# Tuning a minibinder against an addiction module component

The starting design is a helical minibinder of 75 residues: SEEEREKLFKKLIKFLKENGMKPSYIKLLQEDKELGDKALRPFKFLMENGPDDPEMAKEAYNAIEILVRRFLRKN

Its target is an addiction module component from Ectothiorhodospiraceae: MPQWKCSIAPSSMRDARASLGHLAEDVYRVDADSEQEALEKAKAQIIERRPMMATLPADLLDDWLIAEYDKG

Co-folded model of the target and the binder:
Amino acid sequence: MPQWKCSIAPSSMRDARASLGHLAEDVYRVDADSEQEALEKAKAQIIERRPMMATLPADLLDDWLIAEYDKG
Amino acid sequence: SEEEREKLFKKLIKFLKENGMKPSYIKLLQEDKELGDKALRPFKFLMENGPDDPEMAKEAYNAIEILVRRFLRKN
Repeated sequence: MPQWKCSIAPSSMRDARASLGHLAEDVYRVDADSEQEALEKAKAQIIERRPMMATLPADLLDDWLIAEYDKG
Repeated sequence: SEEEREKLFKKLIKFLKENGMKPSYIKLLQEDKELGDKALRPFKFLMENGPDDPEMAKEAYNAIEILVRRFLRKN
């Protein structure tokens, strides 16, 4: 199963840092069969640590996050 | 209900004013019901889980400010 490296895009870092604090700087390494699945796993980890994020529009985190294929 | 919404919304506006949100942002929240409803979600989470927790209050404030800025970028 491919590995992905998910992180906050540099262009979104100011907004993400305001809401997530130091979690905006974290890298989320996940195993997934697609980019979309990788992003969903990263979002779930962020919401687990900051539950208030679940009250915001779902596409907010989609706008912030990028996933990069990580061949190992 | 709509009556419960309006009571909570008045509390939201008071909270935002007390924490120094720009008057122009507050006006947008009052004028656009959909934006106001979106802002009520994180505020309701705050009220239900930790209204006296300063870190959670900061999270709610920042979340709502992000919603308003995002609204402005799209309109």

Every structure and binding outcome here is predicted by computation, and none is measured.

The binder meets the target with its third and fourth helices. On helix 3, R41, P42 and F45 cover a mostly nonpolar patch formed by target P51, M52, T55 and L56. Helix 4 extends this packing through E59, A60, A63, I66 and L67, while N62 hydrogen-bonds to the backbone of target A18. Farther along, binder R69 and R73 form salt bridges with target D15, and binder R70 with target D59 and D63.

Residues below belong to the binder unless marked as the target's.

## Step 1

Would K38L, E59Q and R70P give a better binder?

No, a worse one is predicted. L38 settles against target P57 and Q59 reaches target R50, but proline gives up R70's salt bridges to target D59 and D63. That loss, perhaps with distortion of helix 4, probably outweighs the added packing.

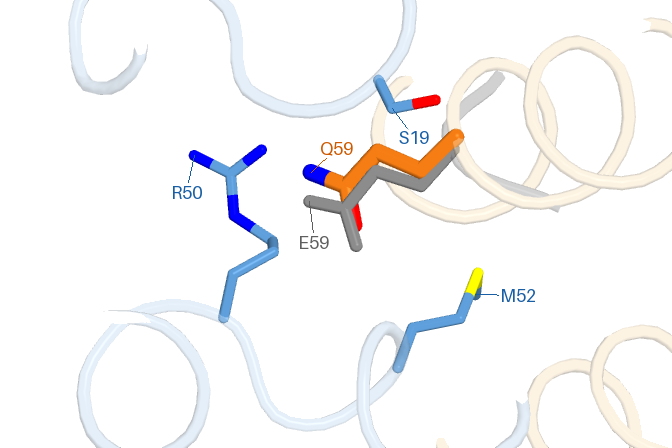
E59Q near target S19, R50 and M52, with the old side chain gray, the new one orange and target residues blue. The close-ups each come from a single predicted structure, whose polar contacts are dashed; the description keeps to bonds found in a majority of the models.

## Step 2

Do K11E and E59Q improve binding, or are they a liability?

Neither; they are predicted to be about neutral and are not kept. Position 11, on helix 1, has no lasting target contact with either charge. Q59 stays against target M52 and adds target R50, without evident benefit.

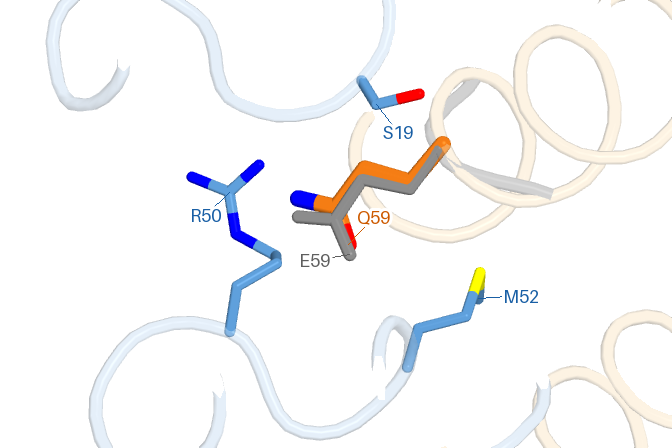
E59Q beside target S19, R50 and M52.

## Step 3

Consider P42Q, F45M and R70M. Do they raise, lower or preserve binding?

They sharply lower predicted binding. P42 and F45 normally cover the patch around target M52, while R70 pairs with target acids. The variant cannot be placed reliably, so its contacts are unknown, but disturbing both regions plausibly removes too much support.

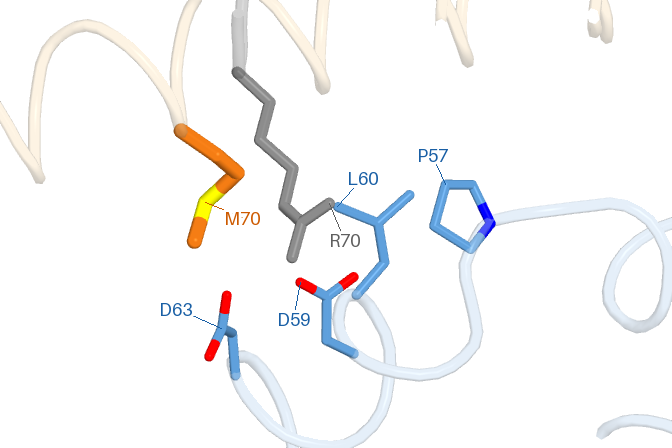
R70M with target P57, D59, L60 and D63.

## Step 4

Is complex formation favoured or disfavoured by D32N and E59L?

Neither; modelled formation is essentially unaffected, and the starting design stays the current lead. Loop position 32 makes no stable target contact. Leucine at 59 keeps target M52 and adds target S19 and R50, while I66 loses target L60, so the changes may offset one another.

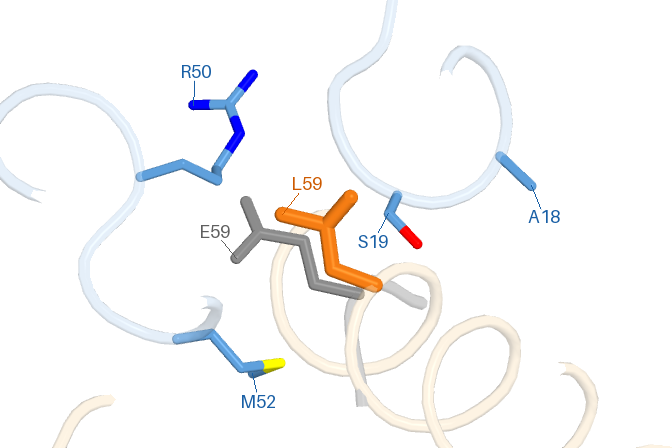
E59L among target A18, S19, R50 and M52.

## Step 5

Would ordering E59D, I66E and R69M yield a better binder than the current lead?

No, it is expected to bind worse. D59 gains a salt bridge to target R50, but M69 loses the one to target D15. E66 gives up packing against target L60 and brings a negative charge near target D15. Trading attraction for repulsion there is a likely cost.

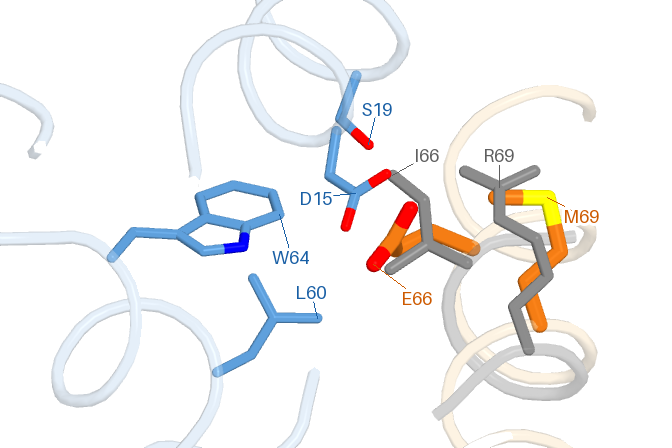
I66E and R69M with target D15, S19, L60 and W64.

## Step 6

Are R41M, L67S and R70H an improvement or a liability?

They are a large predicted liability. M41 still rests on target T55, but the small, polar S67 only grazes target L56 and P57, and P42 also loses target L56. H70 hydrogen-bonds to target D59 in place of arginine's salt bridges. A new bridge from K74 to target D63 apparently cannot compensate.

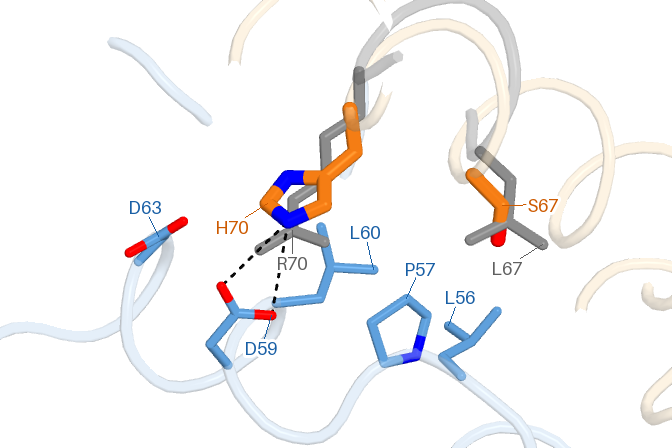
R70H and L67S with target L56, P57, D59, L60 and D63.

## Step 7

Take F45I, M56W and R70T. Is binding raised, lowered or preserved?

Computed binding is greatly lowered, and no dependable arrangement emerges. The substitutions remove the ring lying on target P51, M52 and T55, add bulk beside target M52, and take away the charge facing target D59 and D63. Any of these could contribute.

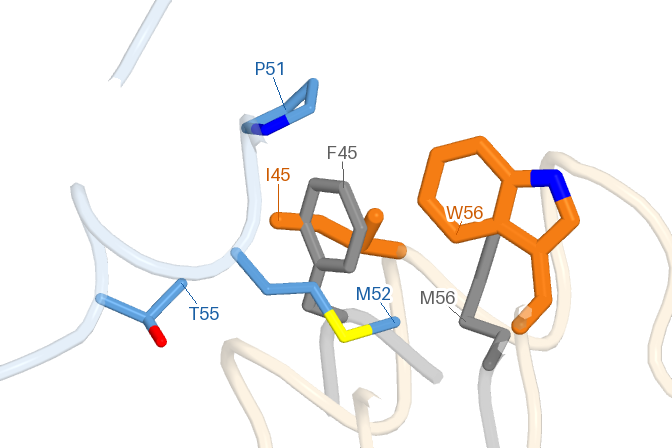
F45I and M56W near target P51, M52 and T55.

## Step 8

Do R41K, E59L and R69L favour or disfavour the complex?

They are predicted to disfavour it. K41 keeps contact with target T55, and L59 packs as it does in the neutral step 4. Suspicion therefore falls on R69L, which exchanges a salt bridge to target D15 for no lasting contact.

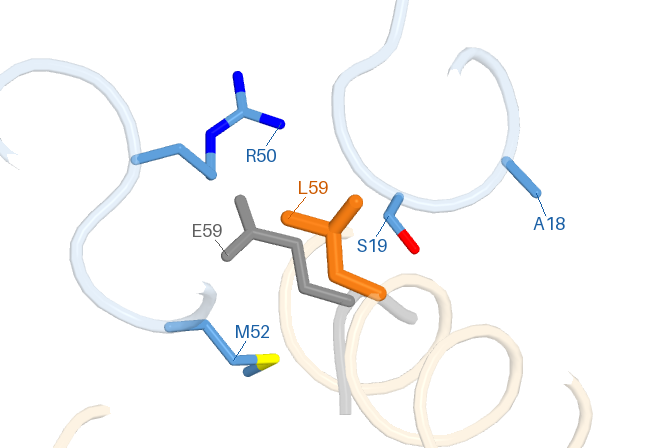
E59L with target A18, S19, R50 and M52.

## Step 9

Would F45I and A60Q make a better binder?

No, a far worse one is predicted, with no trustworthy placement. Both original residues touch target M52. Branched isoleucine may fail to reproduce phenylalanine's broad face, and glutamine may crowd the space that alanine fits.

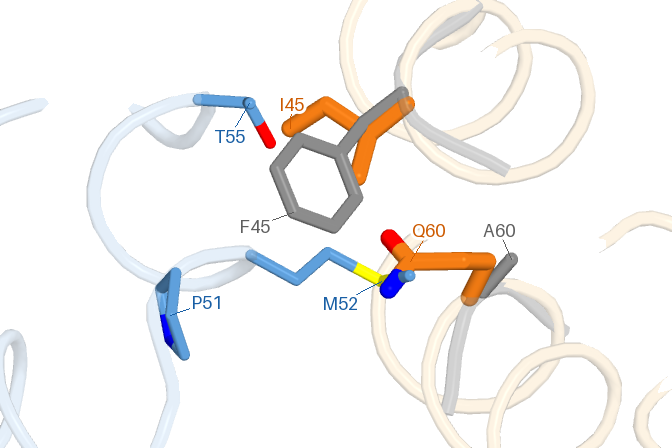
F45I and A60Q, overlaid on the current lead's pose, with target P51, M52 and T55.

## Step 10

Do P42Y and E59D help binding, or hinder it?

They hinder predicted binding severely, leaving the bound geometry uncertain. Compact P42 nestles against target M52 and L56, where tyrosine may not fit. Since E59D is compatible with a defined interface in step 5, P42Y is the likelier cause.

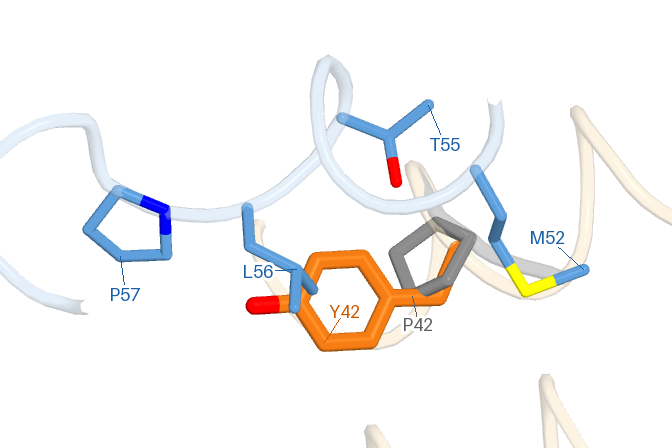
P42Y, overlaid on the current lead's pose, with target M52, T55, L56 and P57.

## Step 11

Consider P42A and F45L. Does binding rise, fall or hold?

It falls steeply in the prediction, and the variant finds no convincing fit. Both replacements are nonpolar but smaller, suggesting that the patch around target M52 needs a matching shape as well as hydrophobicity.

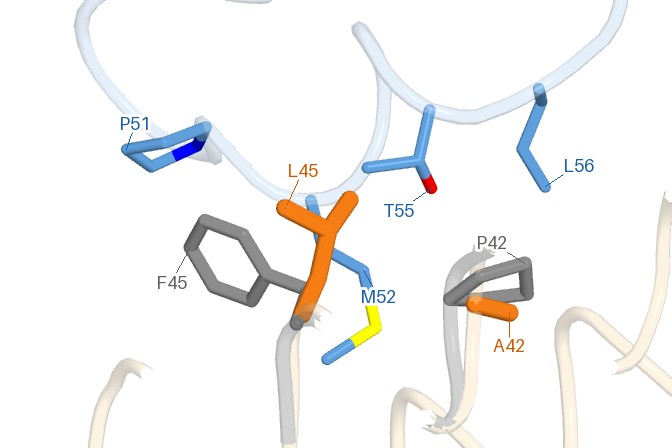
F45L and P42A, overlaid on the current lead's pose, with target P51, M52, T55 and L56.

## Step 12

Is association favoured or disfavoured by K38M and R41S?

Neither; computed association is about the same, so the current lead stands. M38 lies against target P57, which lysine only brushes, and S41 still meets target T55. Neither position seems to need a positive charge.

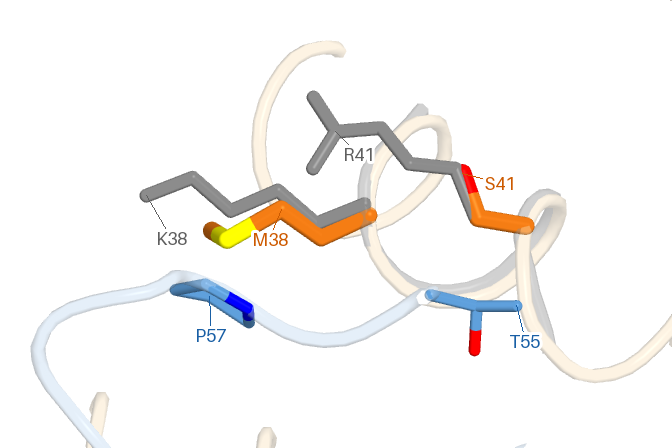
R41S and K38M beside target T55 and P57.

## Step 13

Would ordering M56L, I64V and I66V give a better binder?

Yes, a better one is predicted, and it becomes the current lead with all three substitutions. Binder L56 packs against target M52, which methionine scarcely reaches. V66 retains the contacts with target D15, L60 and W64, and position 64 stays out of contact. Closer packing at 56 is a plausible explanation, though its effect is not isolated.

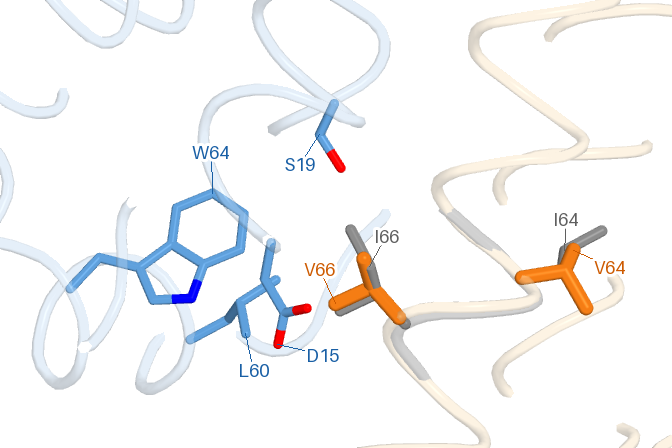
I66V and I64V with target D15, S19, L60 and W64.

## Step 14

Do R41D and R70S improve binding, or are they a liability?

They are a predicted liability. D41 still touches target T55 but lacks the hydrogen bond that R41 makes to its backbone in the current lead. S70 forfeits the salt bridges to target D59 and D63, and P42 slips off target L56. K74 again picks up target D63, seemingly too little to make up the difference.

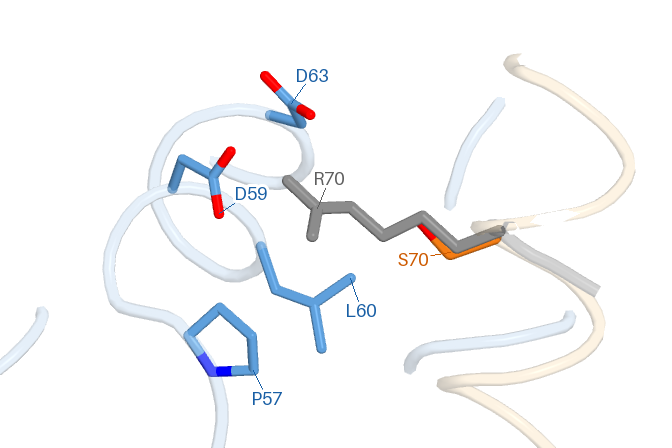
R70S near target P57, D59, L60 and D63.

## Step 15

Take K38Y and P42Y. Do they raise, lower or preserve binding?

They lower modelled binding greatly, and no reliable complex results. Large rings replace K38, against target P57, and P42, against target M52 and L56. The echo of step 10 supports the inference that position 42 has little room.

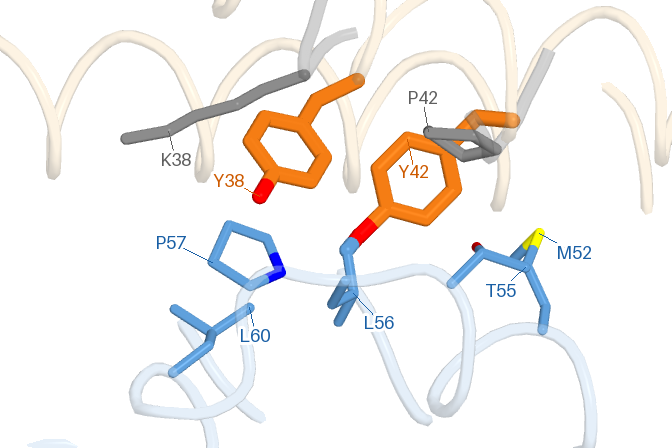
P42Y and K38Y with target M52, T55, L56, P57 and L60.

## Step 16

Is complex formation favoured or disfavoured by L67P and R69E?

It is strongly disfavoured in the prediction. P67 loses target P57 and hardly reaches target L56, while E69 abandons the salt bridge to target D15. P42 also leaves target M52 and L56, and K74 loses its bridge to target D59. Such widespread losses suggest that proline distorts helix 4.

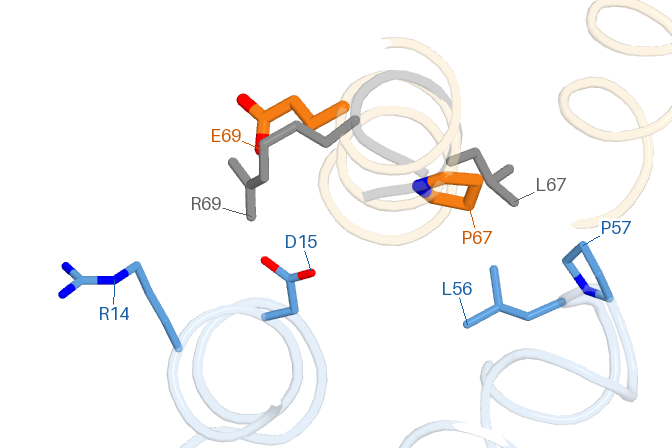
L67P and R69E with target R14, D15, L56 and P57.

## Step 17

Would A60V, V66N and R69G outperform the current lead?

No, weaker binding is expected. V60 still meets target M52, but polar N66 loses target L60 and W64. G69 drops the bridge to target D15 and may loosen the helix. Small shifts elsewhere, including A63 gaining target M52 as E59 loses it, appear not to compensate.

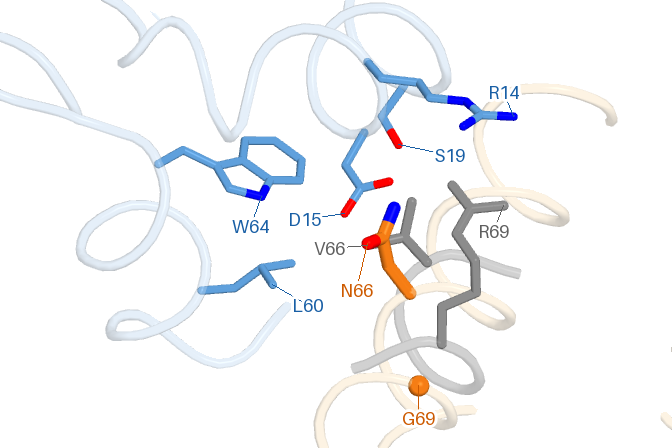
V66N and R69G with target R14, D15, S19, L60 and W64.

## Step 18

Are K38D and A63N an improvement or a liability?

They improve predicted binding by a large margin, and both join the current lead. N63 keeps alanine's contact with target L56 while reaching target S19 and hydrogen-bonding to it. D38 rests on target P57, as lysine does. The new hydrogen bond is the likeliest source of the gain, though the substitutions are not tested apart. The gain comes even as E59 loses a salt bridge to target R50 and L67 loses target L56.

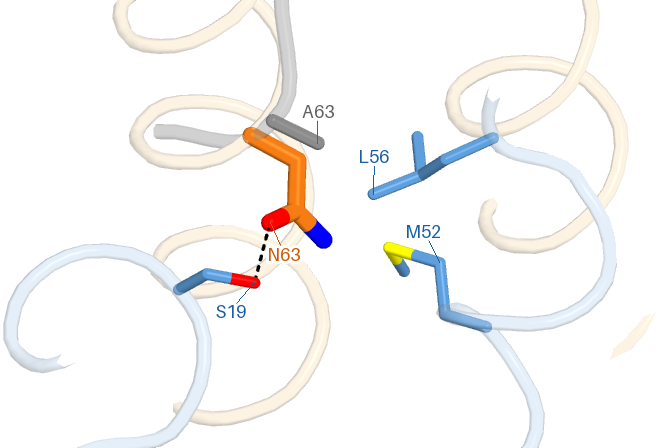
A63N among target S19, M52 and L56.

## Step 19

Consider D38L, F45R and E59D. Is binding raised, lowered or preserved?

Predicted binding is lowered sharply. L38 keeps target P57, and D59 trades target M52 for a salt bridge to target R50. R45 loses target P51 and puts a charge on a largely nonpolar patch. This may explain why binder P42 and L56 both leave target M52, and why R41 loses its hydrogen bond to target T55.

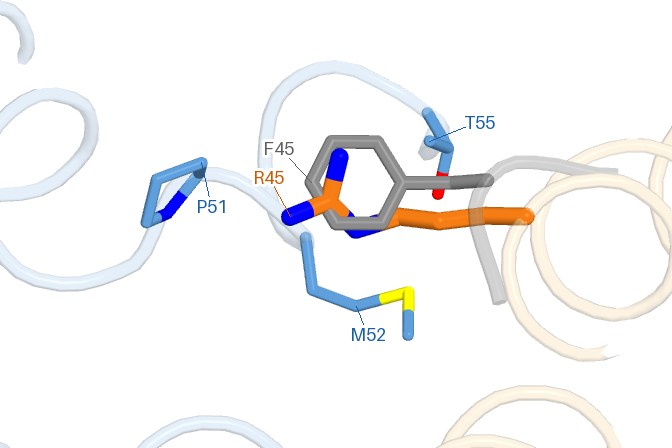
F45R beside target P51, M52 and T55.

## What this target wants from a binder

The best design comes from step 18. It carries K38D, M56L, A63N, I64V and I66V, has a confidently modelled interface, and is predicted to bind far better than the start.

Its sequence is: SEEEREKLFKKLIKFLKENGMKPSYIKLLQEDKELGDDALRPFKFLMENGPDDPELAKEAYNNVEVLVRRFLRKN

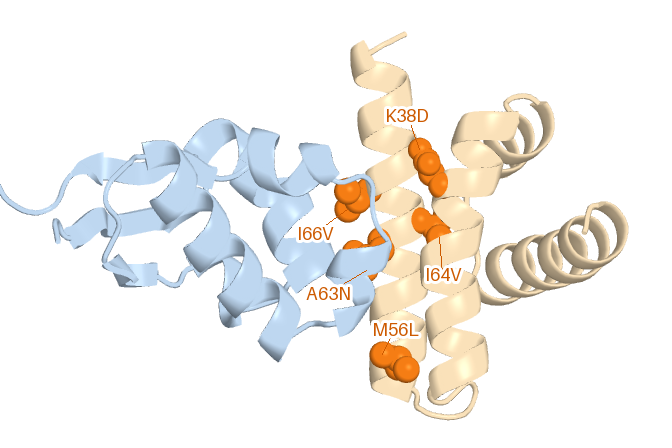
The whole final complex, with the target pale blue, the binder pale orange and side chains that differ from the start as orange spheres.

The predictions favour a close nonpolar fit around target M52: compact P42, aromatic F45, leucine at 56 and small A60. Every variant that changes 42 or 45 fares far worse, although each carries more than one substitution.

Along helix 4, they favour asparagine at 63 to hydrogen-bond with target S19, and aliphatic side chains at 66 and 67 against target W64 and P57. They also favour arginines at 69 and 70, facing target D15 and D59. Binder N62, R73 and K74 add polar contacts but are never varied.

Positions 38, 41 and 59 appear more tolerant, and extra contacts there do not by themselves promise a gain. The predictions argue against bulk at 42, charge at 45, polar residues at 66 or 67, proline within helix 4, and removing the positive charges that meet the target's aspartates.